Q: The target is a SnoaL-like domain-containing protein from Actinomycetes: MTQDRKNDVITYLTALERGQPDVARALCAATATVWHNDGKGDKTLDEYFAGLNVQIATYDSIRYDITRQLSQASGVLQQHVVRVVTKNGERGGVYAAVYFGFDDVGLIDRIEAYANYIPDGQNG

The starting binder is a nanobody, numbered sequentially along its chain: QVQLVESGGGLVQPGGSLRLSCAASGFTLSDYEMYWVRQAPGKGPEWLSHMASGSNKTKYTDSVKGRFTISRDNAKNTLYLQMNSLKPDDTAVYYCVAFKLFGIGMDYWGQGTQVTVSS

Predicted complex (target, then binder):
């Protein structure tokens, strides 16, 4: 029977919101791959979390404002805005659509993110 | 394409100094959050220093505070790490890392430069 994985995505994101990337990583299969629309192709889980750990260390808060979740047998497509406040007091958001794929034991094995980079000085 | 190239590593005695450079191409360095990160043998990556995009605000991890200085030359599109009072524990591969302030999961890494501190 197919499980509703919407809550599993929320659990993953909650760990990130709490500044607990190791907890989030534990919800992923060791062979998971991550992709973003940045032209760099797939990352291994190790590569993804190495960057994420650096990035999260600069944030005072991160919050996922989920606007829509659609589930299928082994995946969830989610639209959200990531709200960030940095330790330097800067605030912003990233509009994203993200697919989360799951393996047969319920671990995340794929993340595909379509995100619009936060505008800063490069646009203007 | 987007590229970060570190240089300036090498062998140095304890108490010595090195200056690392990170040349960026394909993007404007000051538009990005810039980090120096190191990875010692058998350990995970450790962030050392951060320079905020659009400003000169900086932060340092406790183990390097007072010994390392991050700086940026916008005209040369280059990030620097001045490392003083080097210790054997500073031996590692040093990387510069760039990401957009709010671009979670969208980081760029250089290939790294080796720093070895030993007698």
């Amino acid at each position: 029977m197919t499980q509703d994985r919407k809550n599993d995505v929320i659990t993953y994101l909650t760990a990130l919101e709490r500044g607990q990337p190791d907890v989030a990583r534990a919800l992923c299969a060791a062979t998971a791959t991550v992709w973003h629309n940045d032209g760099k192709g797939d990352k291994t889980l190790d590569e993804y979390f190495a960057g994420l750990n650096v990035q999260i260390a600069t944030y005072d808060s991160i919050r996922y404002d989920i606007t829509r979740q659609l589930s299928q047998a082994s995946g969830v497509l989610q639209q959200h805005v990531v709200r960030v406040v940095t330790k330097n007091g800067e605030r912003g958001g990233v509009y994203a659509a993200v697919y989360f794929g799951f393996d047969d034991v319920g671990l995340i094995d794929r993340i595909e993110a379509y995100a619009n980079y936060i505008p800063d000085g490069q646009n203007g | 394409q987007v590229q970060l190239v570190e240089s300036g590593g090498g062998l140095v005695q304890p108490g010595g100094s090195l200056r690392l450079s990170c040349a960026a191409s394909g993007f404007t360095l000051s538009d990005y959050e810039m980090y120096w990160v190191r990875q010692a043998p058998g350990k995970g990556p450790e962030w050392l220093s951060h320079m905020a995009s659009g400003s000169n605000k900086t932060k340092y991890t406790d183990s390097v505070k007072g010994r390392f200085t991050i700086s940026r030359d916008n005209a040369k599109n280059t990030l620097y790490l001045q490392m003083n009072s080097l210790k054997p524990d500073d031996t590692a591969v040093y990387y510069c890392v760039a990401f957009k302030l709010f671009g979670i999961g969208m980081d760029y890494w250089g290939q790294g430069t080796q720093v070895t501190v030993s007698s």

A: All structures and binding effects here are computed predictions, with nothing measured experimentally.

Q: True or false: F99->T, L101->W and G105->S, all in CDR3, make the nanobody a weaker binder.

A: True, it is predicted to become far weaker, so the starting design remains our reference. There, F99 rests against target Q55, L101 against target T86 and E90, and the G105 backbone hydrogen-bonds to target K43 and Q55. The variant has no reliable pose, so the cause is unclear.

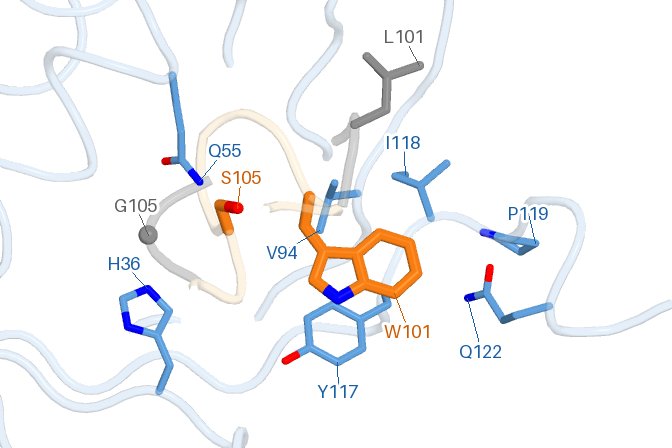
L101->W and G105->S are laid onto the earlier pose near target H36, Q55, V94 and Y117, with old side chains gray, new ones orange and target residues blue. These views use one predicted model apiece and draw its polar contacts as dashes; only those that persist from model to model count as bonds in the text.

Q: Do K57->E in CDR2 and G103->Q in CDR3 weaken the interaction?

A: No, the modelled interaction tightens, and this becomes the reference. Binder position 57 eases away from target N88, and position 103 loses its backbone hydrogen bond to target Q55. However, target Y59 gains packing from binder L101 and a backbone hydrogen bond with binder F102. The loop may sit better, though neither edit can be credited alone.

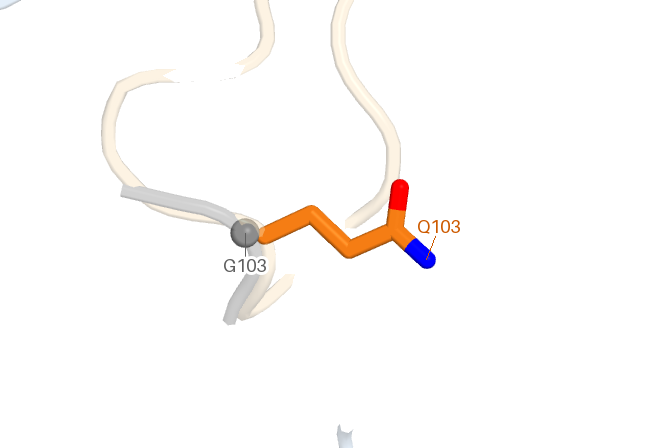
G103->Q is shown with no target residue near enough to be drawn.

Q: Do E57->I, F102->Y and G105->L cost us anything in binding?

A: Yes, predicted binding drops. Binder Y102 adds a hydrogen bond to target E90, while I57 has no steady contact. L105 reaches target H36 and Y48 but loses the backbone bond to target K43. Framework V37 and W109 also leave target V54, so extra bulk in the loop may disturb packing elsewhere.

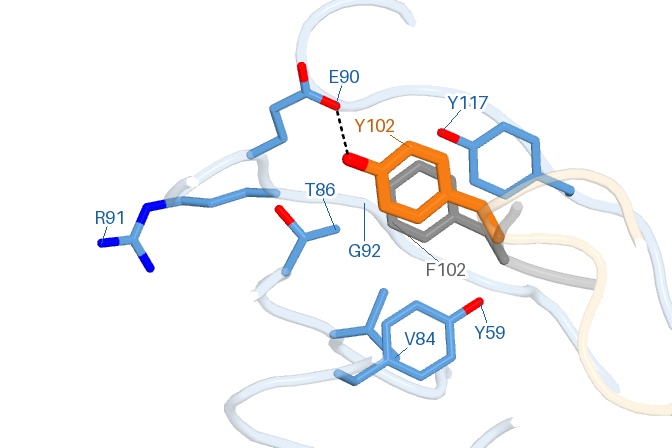
F102->Y is shown among target Y59, V84, T86, E90 and Y117.

Q: Sort the combination D31->K, N56->D and E57->K: stronger binder, weaker binder, or no change.

A: Weaker binder, by prediction. Binder positions 31 and 56 make no lasting contact before or after, and 57 only grazes target N88 either way. The effect may be indirect: binder Y35 loses its packing against target A57, and L101 against target Y59, both gains from round two.

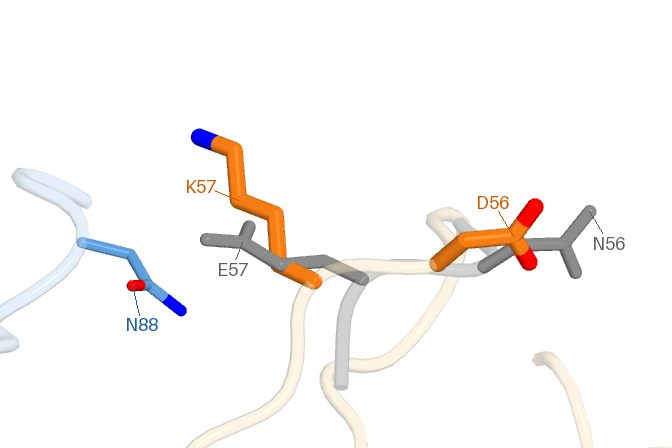
E57->K and N56->D are shown with target N88.

Q: True or false: Q103->Y, G105->N and M106->N make the nanobody a weaker binder.

A: True, computed binding is much weaker. In the reference, Q103 brushes target Q55 and Y59, G105 makes its two backbone bonds, and M106 lies against target H36 and D38. Asparagines could restrict the backbone and remove methionine's packing, but the variant cannot be placed reliably enough to tell.

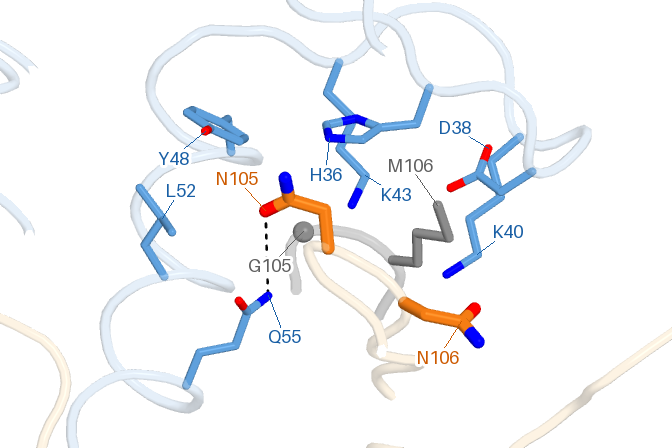
G105->N and M106->N are shown near target H36, D38, K43 and Q55.

Q: Do F99->M, M106->L and D107->E weaken the interaction?

A: Yes, they are predicted to weaken it greatly. Reference F99 touches target Q55 and T58, while D107 forms a salt bridge with target K43 and hydrogen bonds with target K40 and Q55. The edits preserve hydrophobicity or charge, which suggests shape and length matter, though no trustworthy pose emerges.

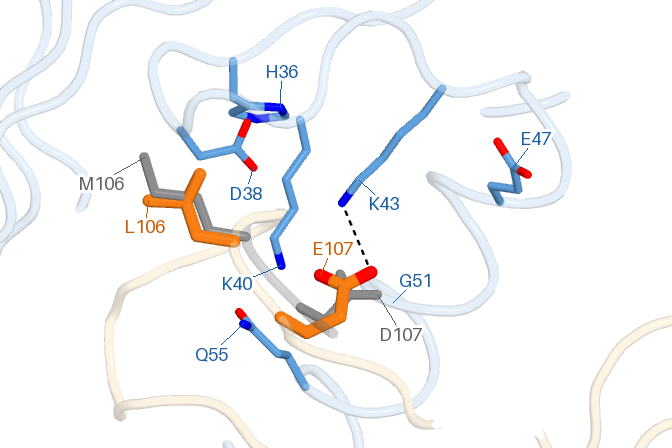
M106->L and D107->E are shown near target H36, D38, K40, K43 and Q55.

Q: Do E33->L, K59->L and F102->Y cost us any binding?

A: Yes, binding is expected to fall. Binder L33 and L59 replace glancing contacts with packing against target Y59 and K87, respectively. But position 102 loses target T86 and E90 and its backbone bond to target Y59. Tyrosine here has now featured in two losses, though never alone.

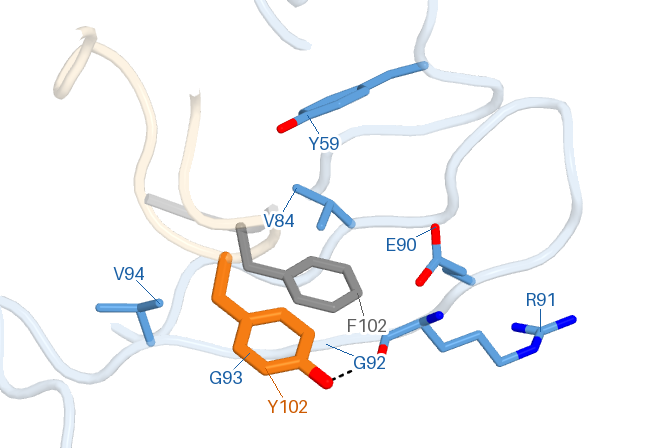
F102->Y is shown with target Y59, V84, R91, G92 and V94.

Q: Which bin fits F99->T, I104->Q and G105->L: stronger, weaker, or no change?

A: Weaker, by a wide predicted margin. Reference I104 leans on target Y59, between the contacts of F99 and G105 in the binder's sequence. A polar glutamine may suit that aromatic neighbour poorly, but the new pose is uncertain and both other edits have appeared in earlier losses.

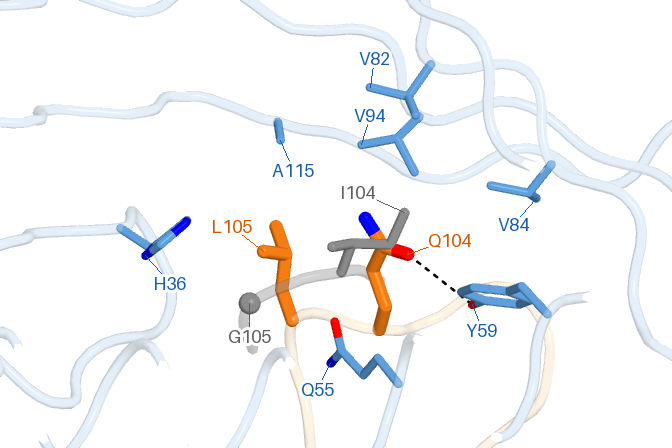
I104->Q and G105->L are shown near target H36, Q55, Y59 and V82.

Q: True or false: L101->T and I104->V make the nanobody a weaker binder.

A: True, it becomes weaker in the prediction. Binder T101 trades leucine's packing against target Y59, T86 and E90 for a backbone bond to Y59. V104 keeps target Y59 and adds I62, while binder F102 loses its bond to target Y59 and its contact with T86. Reduced packing plausibly explains the loss.

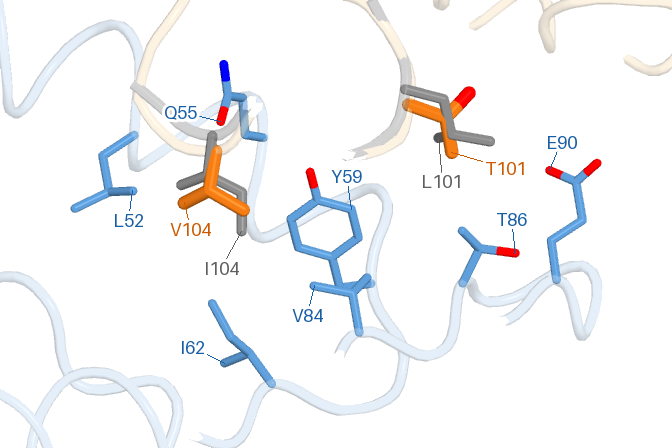
I104->V and L101->T are shown with target Y59, I62, T86 and E90.

Q: Do Y35->D, G105->Y and Y108->L weaken the interaction?

A: Yes, the modelled interaction weakens sharply. Binder D35 retains a hydrogen bond to target T58 but loses the ring's packing against V54 and A57 on the target helix. Y105 touches target H36 without glycine's backbone bonds, and L108 lets go of target K40. Any of these could contribute.

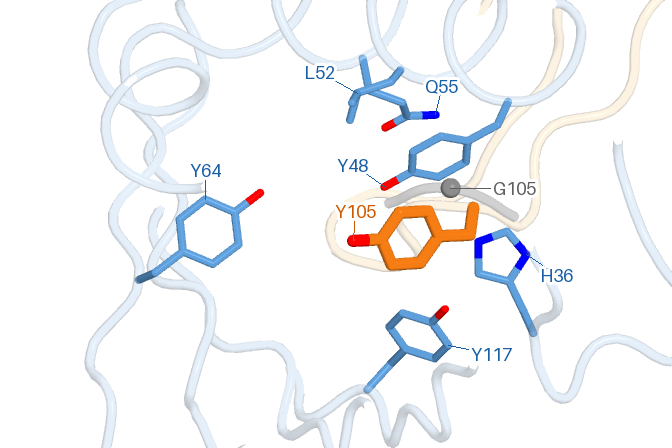
G105->Y is shown among target H36, Y48, L52 and Q55.

Q: Is there a binding cost to F99->T and Y108->Q?

A: Yes, predicted binding declines. Binder T99 keeps target Q55 but loses T58, and Q108 replaces packing against target K40 with a hydrogen bond. Binder Y35 also loses its hydrogen bonds to target T58. Smaller polar groups seem a poor substitute for this pair of rings.

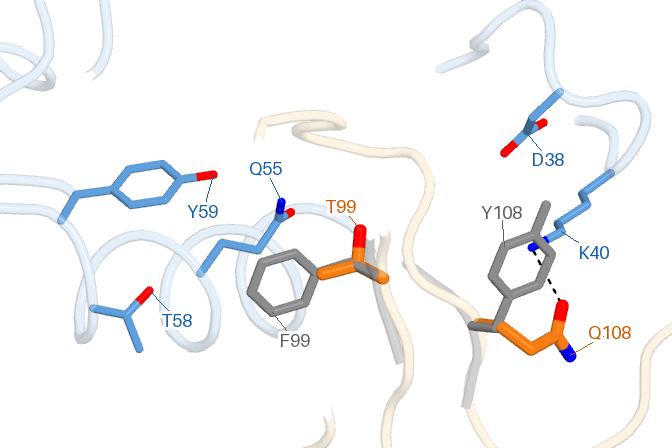
F99->T and Y108->Q are shown with target K40, Q55 and T58.

Q: Sort A52->I, K100->N and Q103->E, taken together: stronger, weaker, or unchanged.

A: Much weaker, as computed. In the reference, A52 only skims target N88, K100 has no stable partner, and Q103 makes light contact. The variant has no dependable pose, and these sparse contacts do not explain so large a loss.

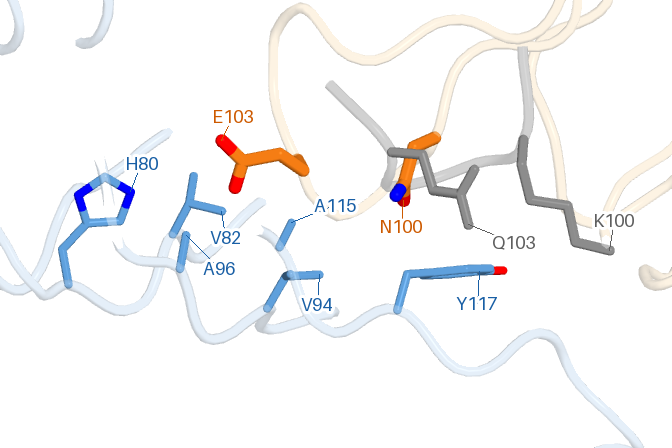
Q103->E and K100->N are shown near target V82, V94, A115 and Y117.

Q: True or false: L101->T and I104->V, combined with D107->S, make a weaker binder.

A: False, it is predicted to become stronger, and all three edits enter the reference. Binder T101 makes a backbone bond to target Y59, and V104 nestles against target Y59 and V82. S107 gives up aspartate's contacts, salt bridge included, for a backbone bond to target K43. Binder V2 and Q103 gain backbone bonds to target K40 and Q55, respectively.

Round nine differs only in lacking D107->S, so that edit makes the difference in this background. A small, neutral side chain may let the loop settle without the cost of partly burying a charge.

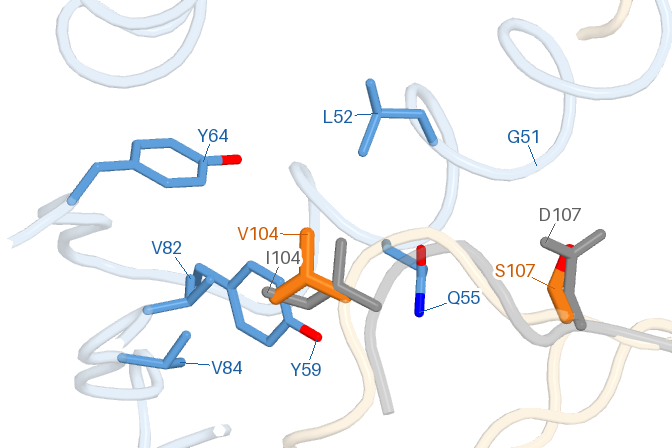
I104->V and D107->S are shown near target G51, Q55, Y59 and V82.

Q: Do L29->V, D31->K and A52->S weaken the interaction?

A: No, the predicted interaction tightens, making this the reference. Binder V29 and S52 have no steady contact, K31 just reaches target D120, and G105 gains a backbone bond to target H36. Lysine may complement the acidic D120, but the same edit is part of round four's loss, so the cause stays uncertain.

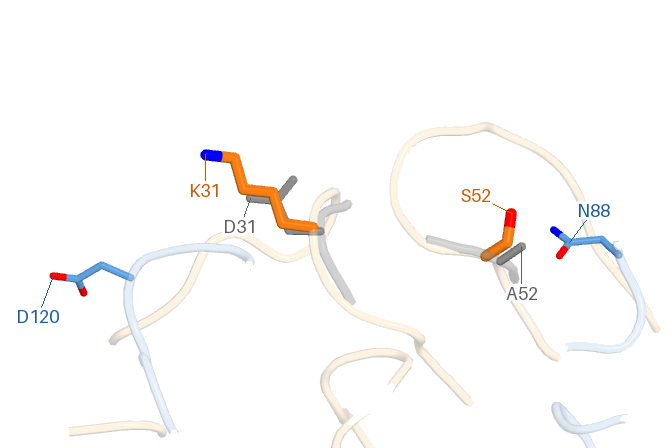
A52->S and D31->K are shown with target N88 and D120.

Q: Do G26->R, F99->D and S107->G cost us anything?

A: Yes, a great deal of predicted binding is lost. Binder D99 swaps packing against target Q55 for a hydrogen bond to target Y59, G107 loses the bond to target K43, and R26 finds no partner. The pose shifts, and binder Y35 leaves target V54. Replacing a ring with a charge may unseat the nanobody from the helix.

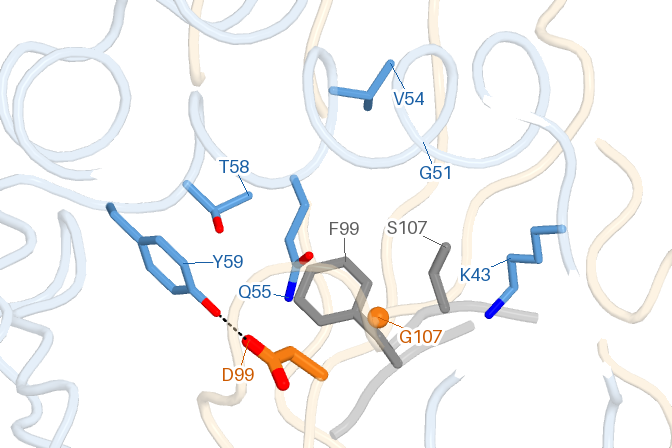
F99->D and S107->G are shown near target K43, V54, Q55 and Y59.

Q: Where does V104->I with S107->D belong: stronger, weaker, or no change?

A: Far weaker by prediction, so the reference stands. Binder I104 adds contact with target Q55, and D107 restores the salt bridge to target K43. Yet backbone bonds from binder V2 to target K40 and binder M106 to target Q55 disappear, as does framework W109's packing against target G51. This fits serine being preferable at 107, although the two edits are not separated here.

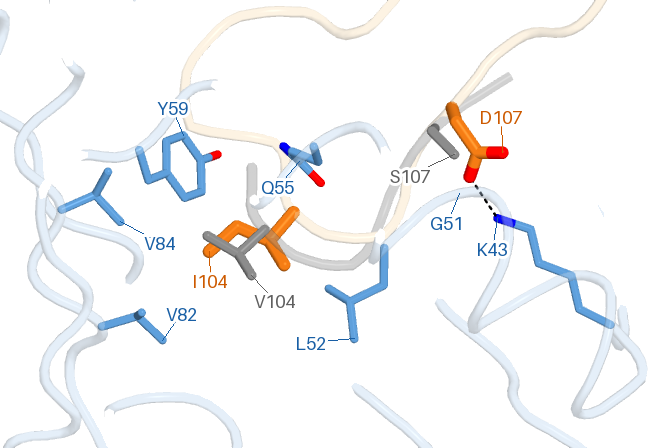
V104->I and S107->D are shown with target K43, G51, Q55, Y59 and V82.

Q: Which design is best overall?

A: The one from round fourteen, which has a confidently modelled interface and is predicted to bind far better than the start. It carries L29->V, D31->K, A52->S, K57->E, L101->T, G103->Q, I104->V and D107->S.

Its sequence is: QVQLVESGGGLVQPGGSLRLSCAASGFTVSKYEMYWVRQAPGKGPEWLSHMSSGSNETKYTDSVKGRFTISRDNAKNTLYLQMNSLKPDDTAVYYCVAFKTFQVGMSYWGQGTQVTVSS

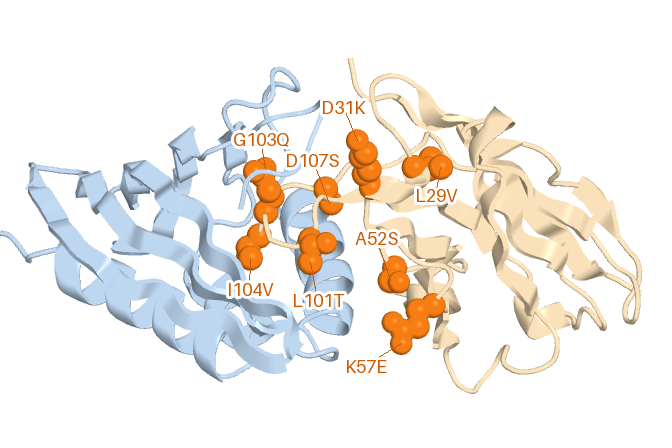
The whole final complex shows the target in pale blue and the binder in pale orange, with side chains that differ from the start as orange spheres.

Q: What does this target want from a binder?

A: The predictions favor aromatic side chains along the target helix from A50 to T58, supplied by binder Y35, W47, F99 and W109. In CDR3 they favor hydrophobic packing: F102 against target V84 and E90 through G92, V104 against target Y59 and V82, M106 against target H36 and Y117, and Y108 against target K40 and Y117.

They also favor a loop that hydrogen-bonds through its backbone to target H36, K43, Q55 and Y59, with glutamine at binder 103, glycine at 105 and small, neutral serine at 107. Binder T101 and V104 improve on their reference only alongside that serine.

They argue against enlarging binder G105, replacing F99, or putting aspartate on the helix-facing positions 35 and 99, though these edits always come with others. An added contact or salt bridge is no assurance of better predicted binding when backbone bonds and packing elsewhere are lost.